# Mutating a nanobody against an MmcQ/YjbR family protein

The target was an MmcQ/YjbR family DNA-binding protein from Alphaproteobacteria.

Target sequence: MATLDDLRRLSLALPGAHEVTYKGAPWFNVGRKTFALVWNDRAVLKLDRAHQDLLFEIRPDVFQPCKVATVHWSYVDLAALEDAELETLVREAWTQIVPKKVSRAAG

Starting nanobody: QLQLVESGGGLVQAGGSMRLSCAASGSISNYIMGWHRQAPGKQRELVAAIYGGATYYDDSVKGRFTISRDNTKNTVYLQMNSLKVEDTAVYYCARFSPYSGKPDYWGQGTQVTVSS

A model of the two together, with the target as the first chain:
Amino acid sequence: MATLDDLRRLSLALPGAHEVTYKGAPWFNVGRKTFALVWNDRAVLKLDRAHQDLLFEIRPDVFQPCKVATVHWSYVDLAALEDAELETLVREAWTQIVPKKVSRAAG
Amino acid sequence: QLQLVESGGGLVQAGGSMRLSCAASGSISNYIMGWHRQAPGKQRELVAAIYGGATYYDDSVKGRFTISRDNTKNTVYLQMNSLKVEDTAVYYCARFSPYSGKPDYWGQGTQVTVSS
Repeated sequence: MATLDDLRRLSLALPGAHEVTYKGAPWFNVGRKTFALVWNDRAVLKLDRAHQDLLFEIRPDVFQPCKVATVHWSYVDLAALEDAELETLVREAWTQIVPKKVSRAAG
Repeated sequence: QLQLVESGGGLVQAGGSMRLSCAASGSISNYIMGWHRQAPGKQRELVAAIYGGATYYDDSVKGRFTISRDNTKNTVYLQMNSLKVEDTAVYYCARFSPYSGKPDYWGQGTQVTVSS
């Protein structure tokens, strides 16, 4: 089962990622853009919009709509995820805010 | 290693109907199963998905397409009604983890061509 400590570790492992504290909670940024955060003691990810639409309908028990600063995010129930699943979702979130070239990382 | 094999594609006139099938070589009962399509020069896009009793449809196909599955046959179906020329594409069956929502297995695809 994944935890908020796992969210922090996986977020900070991504290129250019750093943590800022906003209103007493961690936000994970690249530059000035946020891809993951903690809000109301819950994990929040900026997933692809079409993917969020799917997840909100197919797995509303795990993924629920979250709107922060006019941006559409997903709450994520970490307890329902394996670590590998969280890592995949965090990487997706990171790709939403970084340039395409950076997100493809030399393979 | 899961294999997914699509069938049922072909040529159909606009306004017609077609049913696609996706046979899986193993159990699909605990996975999201989806149909994607790729038109020439476009990116592959999710069309419909099913997990347990929950379904998802892209807005462009709502009311016209129906996804279903038969877990005893490890088969997923896409019933396509009121077909439009814009539905012309290669249709792919895919399997997803119910937690990540990203496909981990794809079929080879079946061509659907809608003529006016």

All structures and binding outcomes here were predicted by computation, and none was measured.

## 1. I32V

Following I32V, predicted binding was greatly reduced. In the starting design, I32 of the nanobody's CDR1 rested against target I58, whereas the valine candidate could not be placed reliably. Valine is only one carbon smaller, so this hydrophobic contact may depend on the full reach of isoleucine.

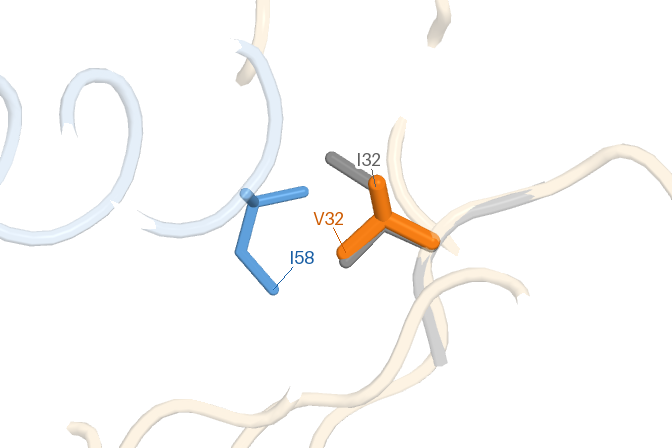
I32V overlaid on the earlier pose beside target I58, with the old side chain gray, the new one orange and target residues blue. Only one of the repeated predictions is pictured each time, with dashes for its possible hydrogen bonds; a bond that most other predictions lack is treated as absent in the text.

## 2. A54V

The prediction for A54V was much weaker binding. A54 in CDR2 also lay against target I58, and with valine no convincing complex emerged. A side chain that branches so close to the backbone may have been hard to accommodate.

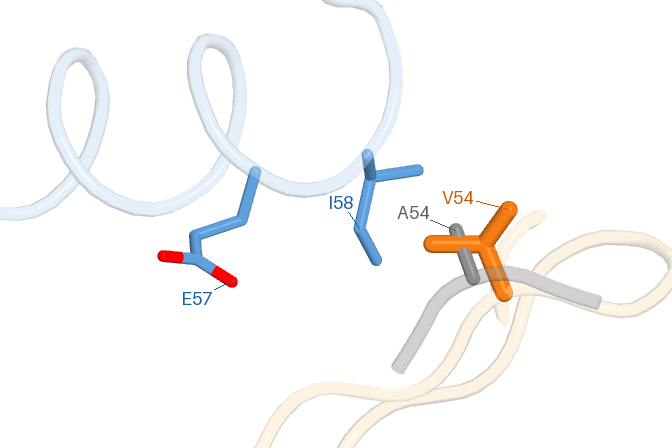
A54V with target E57 and I58.

## 3. Y51D

The modelled interaction suffered badly with Y51D. The CDR2 tyrosine had covered target I58 and R59, but the aspartate candidate had no dependable binding mode. Although aspartate can pair with arginine, that possibility apparently did not make up for losing the ring's broad surface.

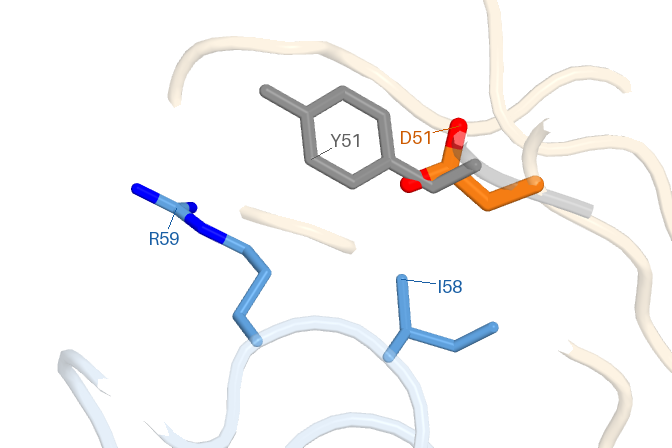
Y51D with target I58 and R59.

## 4. Y99I

Against the working design, still the starting sequence, Y99I was predicted to be far weaker. Y99 in CDR3 had leaned on target L81 and E85, and the mutation left the nanobody's position uncertain. The shorter isoleucine probably could not span the same patch.

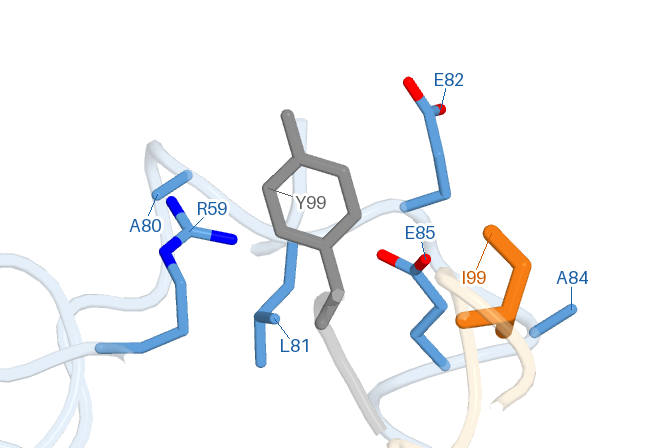
Y99I overlaid on the earlier pose, with target residues including R59, L81 and E85.

## 5. K102N

Compared with the working design, K102N was computed to bind far worse. K102 in CDR3 had no persistent target contact, yet the asparagine candidate gave no trustworthy complex. The contacts did not explain this loss.

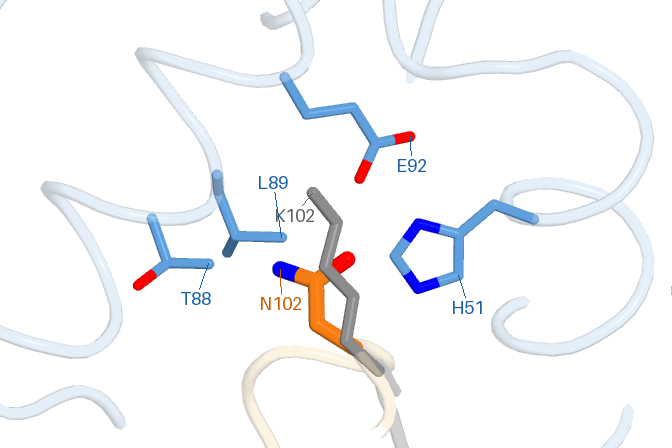
K102N with target H51, T88, L89 and E92.

## 6. P98Y

The mutation P98Y sharply weakened predicted binding. P98 in CDR3 had only grazed target R59, and with tyrosine the binding geometry was unresolved. The aromatic ring may have been too bulky for this part of the loop.

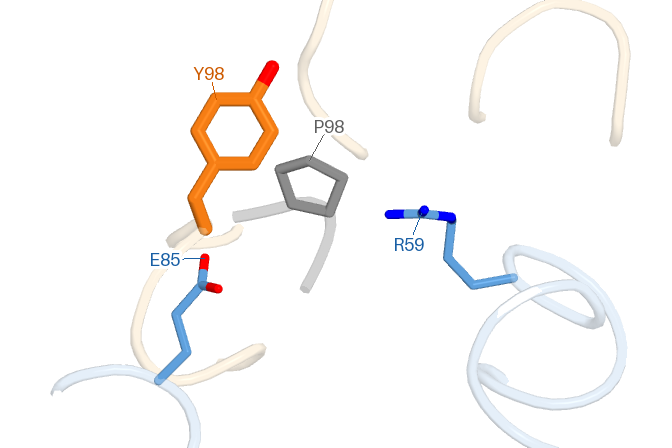
P98Y overlaid on the earlier pose, near target R59 and E85.

## 7. A54R

Following A54R, predicted binding was enhanced. Arginine kept alanine's contact with target I58 and extended to target P60, although nanobody Y56 lost its own contact with I58. Unlike valine, arginine is slender near the backbone, which may have let it lie along the surface without crowding. This candidate became the working design.

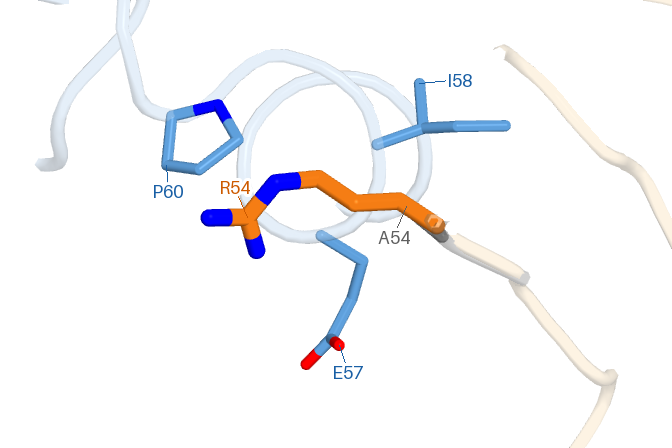
A54R with target E57, I58 and P60.

## 8. Y51L and P98W

For Y51L with P98W, the prediction was a large loss of binding. Y51 had lain across target I58 and R59, with P98 just brushing R59, but the double mutant found no well-defined placement. Either losing the ring at 51 or adding bulk at 98 could have been responsible.

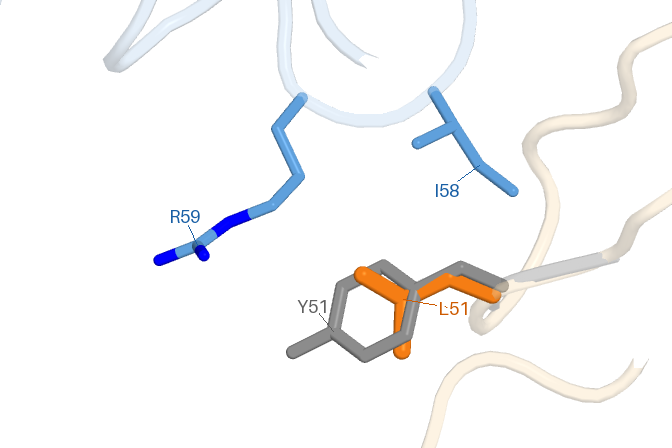
Y51L with target I58 and R59.

## 9. P98V and G101N

The modelled interaction benefited from P98V and G101N together. Where proline had scarcely reached target R59, V98 made a backbone hydrogen bond to target H51 and nestled against target L55, R59 and F63. Further along CDR3, N101 traded glycine's backbone hydrogen bond to H51 for packing against target H51 and E92.

Valine offers a compact hydrophobic group and the backbone NH that proline lacks, both plausible advantages, but the gain could not be assigned to either mutation alone. Both were carried forward.

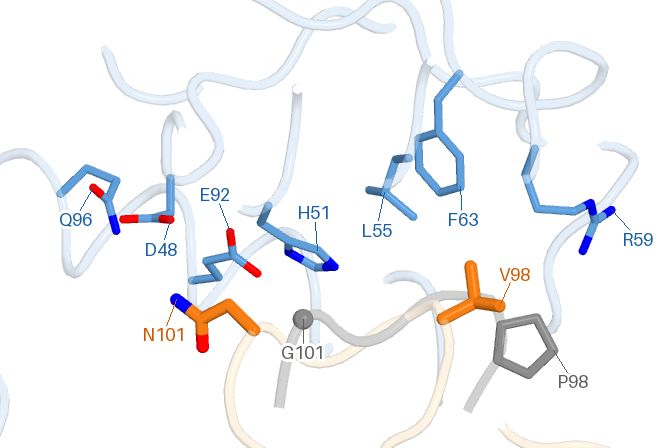
P98V and G101N with target residues including H51, L55, R59, F63 and E92.

## 10. N101P

Set against the new working design, N101P was predicted to be weaker. Proline touched target H51 and E92 just as asparagine had, so the contacts offered no explanation. Its constrained backbone may have suited this version of the loop less well.

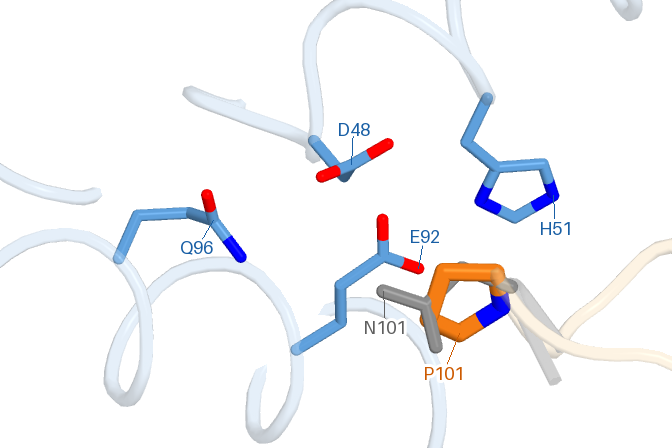
N101P with target D48, H51, E92 and Q96.

## 11. G53D

Relative to the working design, G53D was expected to bind worse. Neither residue at this CDR2 position engaged the target consistently. The cost was presumably indirect, perhaps from the added charge or the loss of glycine's backbone freedom.

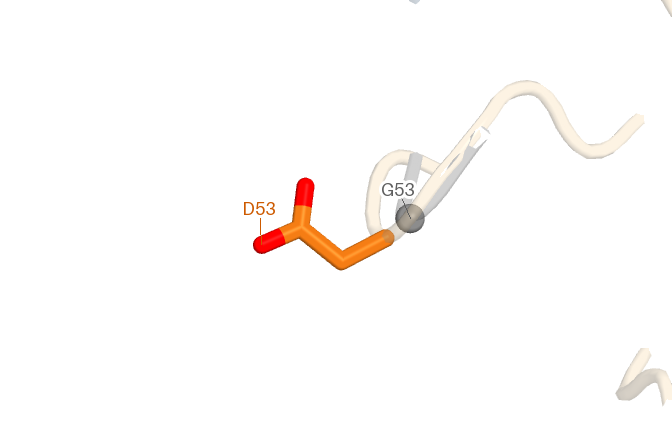
G53D, with no target residue near enough to be drawn.

## 12. F96Q

The mutation F96Q improved predicted binding. F96 in CDR3 had pressed on target L54, whereas glutamine only skimmed target H51 and L54. Elsewhere, nanobody I32 gained contact with target L54, and nanobody R54 formed a hydrogen bond to the backbone of target E57, while nanobody V98 lost its packing against target R59.

Removing the ring may have let CDR1 and CDR2 settle more favorably on the target helix. Q96 joined the working design.

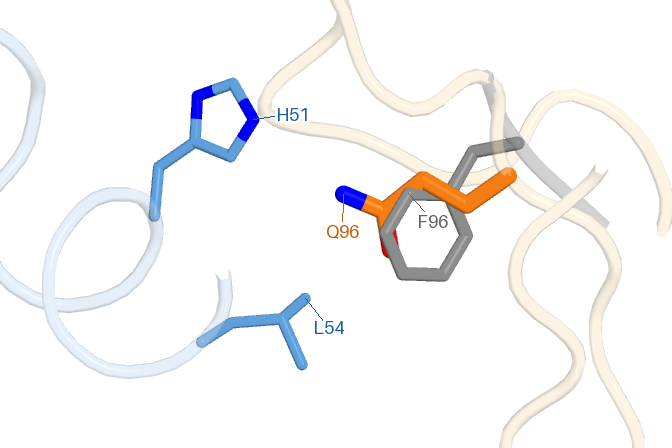
F96Q with target H51 and L54.

## 13. N101P in the Q96 background

Following N101P, this time with Q96 present, predicted binding was essentially unaltered. Asparagine and proline both contacted target D48, H51 and E92. The earlier penalty for proline therefore seemed to depend on the surrounding sequence. The working design kept N101.

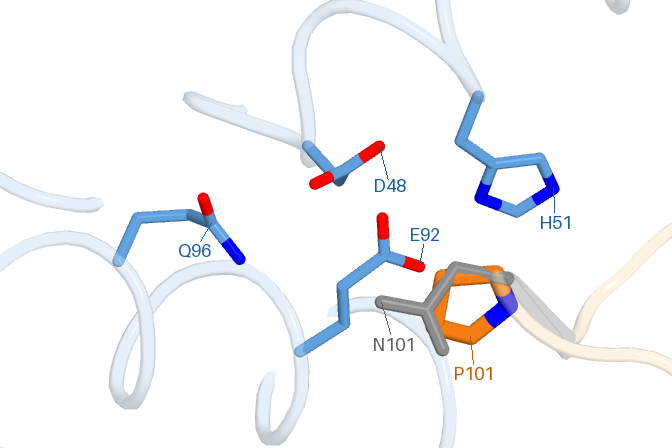
N101P beside target D48, H51, E92 and Q96.

## 14. Y51W and S100I

The prediction for Y51W with S100I was reduced binding. Tryptophan preserved tyrosine's contacts with target I58 and R59. In CDR3, however, the backbone hydrogen bond from S100 to target H51 disappeared, leaving I100 only glancing contacts with target H51 and T88. Nanobody Y99 gained a hydrogen bond to target R59, and nanobody I32 parted from target L54. The lost interactions may have outweighed the new one, though the two mutations were not tested separately.

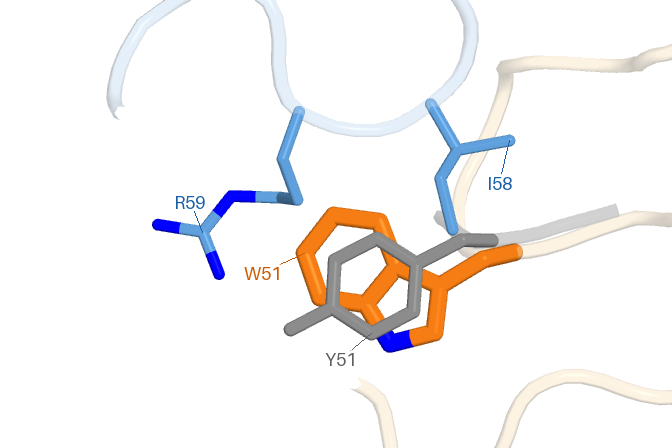
Y51W with target I58 and R59.

## 15. Q96K

The modelled interaction suffered severely with Q96K. Glutamine had sat lightly by target H51 and L54. Lysine formed a hydrogen bond to H51, but nanobody I32 again lost target L54. Placing a charge beside this hydrophobic surface may have cost more than the hydrogen bond returned.

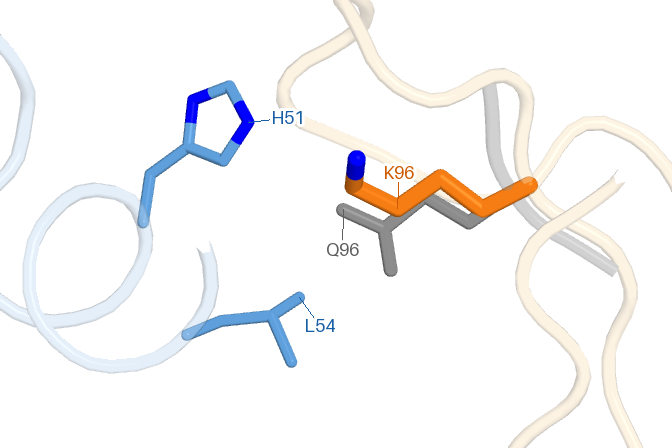
Q96K with target H51 and L54.

## 16. I32F

Against the working design, I32F was predicted to be much weaker. Phenylalanine retained isoleucine's contacts with target L54 and I58 and added target L55, while nanobody Y56 regained target I58. These additions did not account for the loss. Taken with I32V, the result suggested a site with narrow requirements for size and shape.

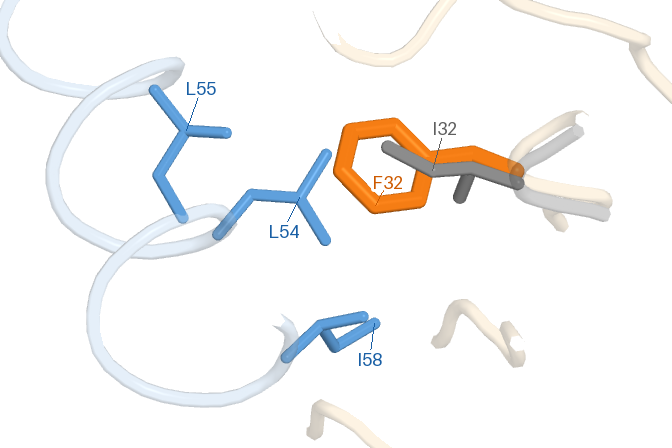
I32F with target L54, L55 and I58.

## 17. V98P and N101G

Compared with the working design, the double reversion V98P and N101G was computed to bind far worse. Proline gave up valine's backbone hydrogen bond to target H51 and made only faint contact with target H51, L55, R59 and F63. Where asparagine had packed against target D48, H51 and E92, glycine hardly met the latter two. This supported the value of V98 and N101 as a pair, again without separating them.

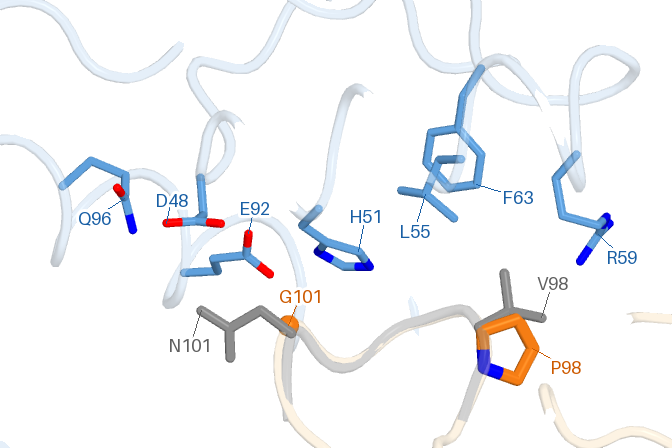
V98P and N101G with target residues including D48, H51, L55, R59, F63 and E92.

## 18. Y56H

The mutation Y56H left predicted binding about the same. Y56 in CDR2 had lain along target D53, L54 and E57. Histidine kept the latter two contacts and hydrogen-bonded to E57, while nanobody R54 lost its bond to that residue's backbone. The gains and losses appeared to cancel, and Y56 stayed.

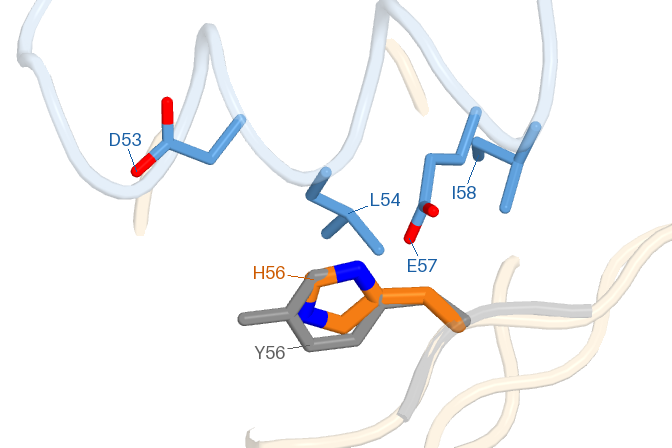
Y56H with target D53, L54, E57 and I58.

## The final design and what the target favors

The best design was candidate 12, carrying A54R, F96Q, P98V and G101N. It was predicted to bind far better than the starting nanobody, and its interface was modelled with confidence.

Final nanobody: QLQLVESGGGLVQAGGSMRLSCAASGSISNYIMGWHRQAPGKQRELVAAIYGGRTYYDDSVKGRFTISRDNTKNTVYLQMNSLKVEDTAVYYCARQSVYSNKPDYWGQGTQVTVSS

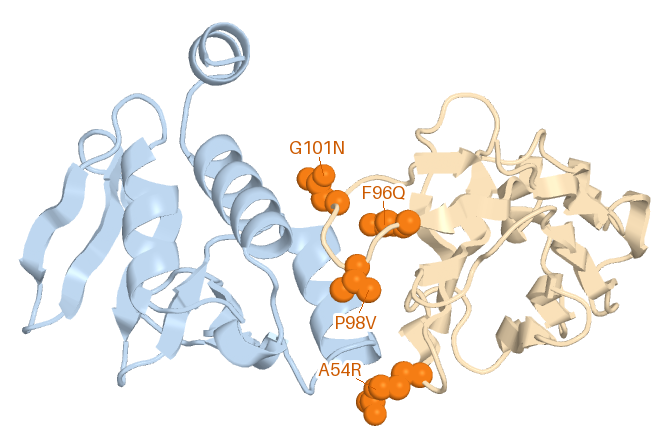
The final complex, with the target pale blue, the nanobody pale orange and side chains that differ from the start as orange spheres.

The predictions favored a binder that covered the target helix bearing L54 and I58 with well-fitted hydrophobic surface. On the nanobody, that meant isoleucine at 32, supported by framework L46, and tyrosine at 51 across target I58 and R59. Position 56 accepted tyrosine or histidine, while a long arginine at 54 reached target P60 and the backbone of E57.

In CDR3, the predictions favored backbone hydrogen bonds from V98 and S100 to target H51, with N101 against target D48, H51 and E92. Tyrosine at 99 spread over target F63, L81, E85 and L89. At 96, neutral glutamine did better than phenylalanine despite touching little.

They argued against shrinking or enlarging nanobody residue 32, and against aspartate at 51 or 53, valine at 54, lysine at 96, large aromatics at 98 and isoleucine at 99. They also favored keeping G53 and K102, even though neither held a steady contact with the target.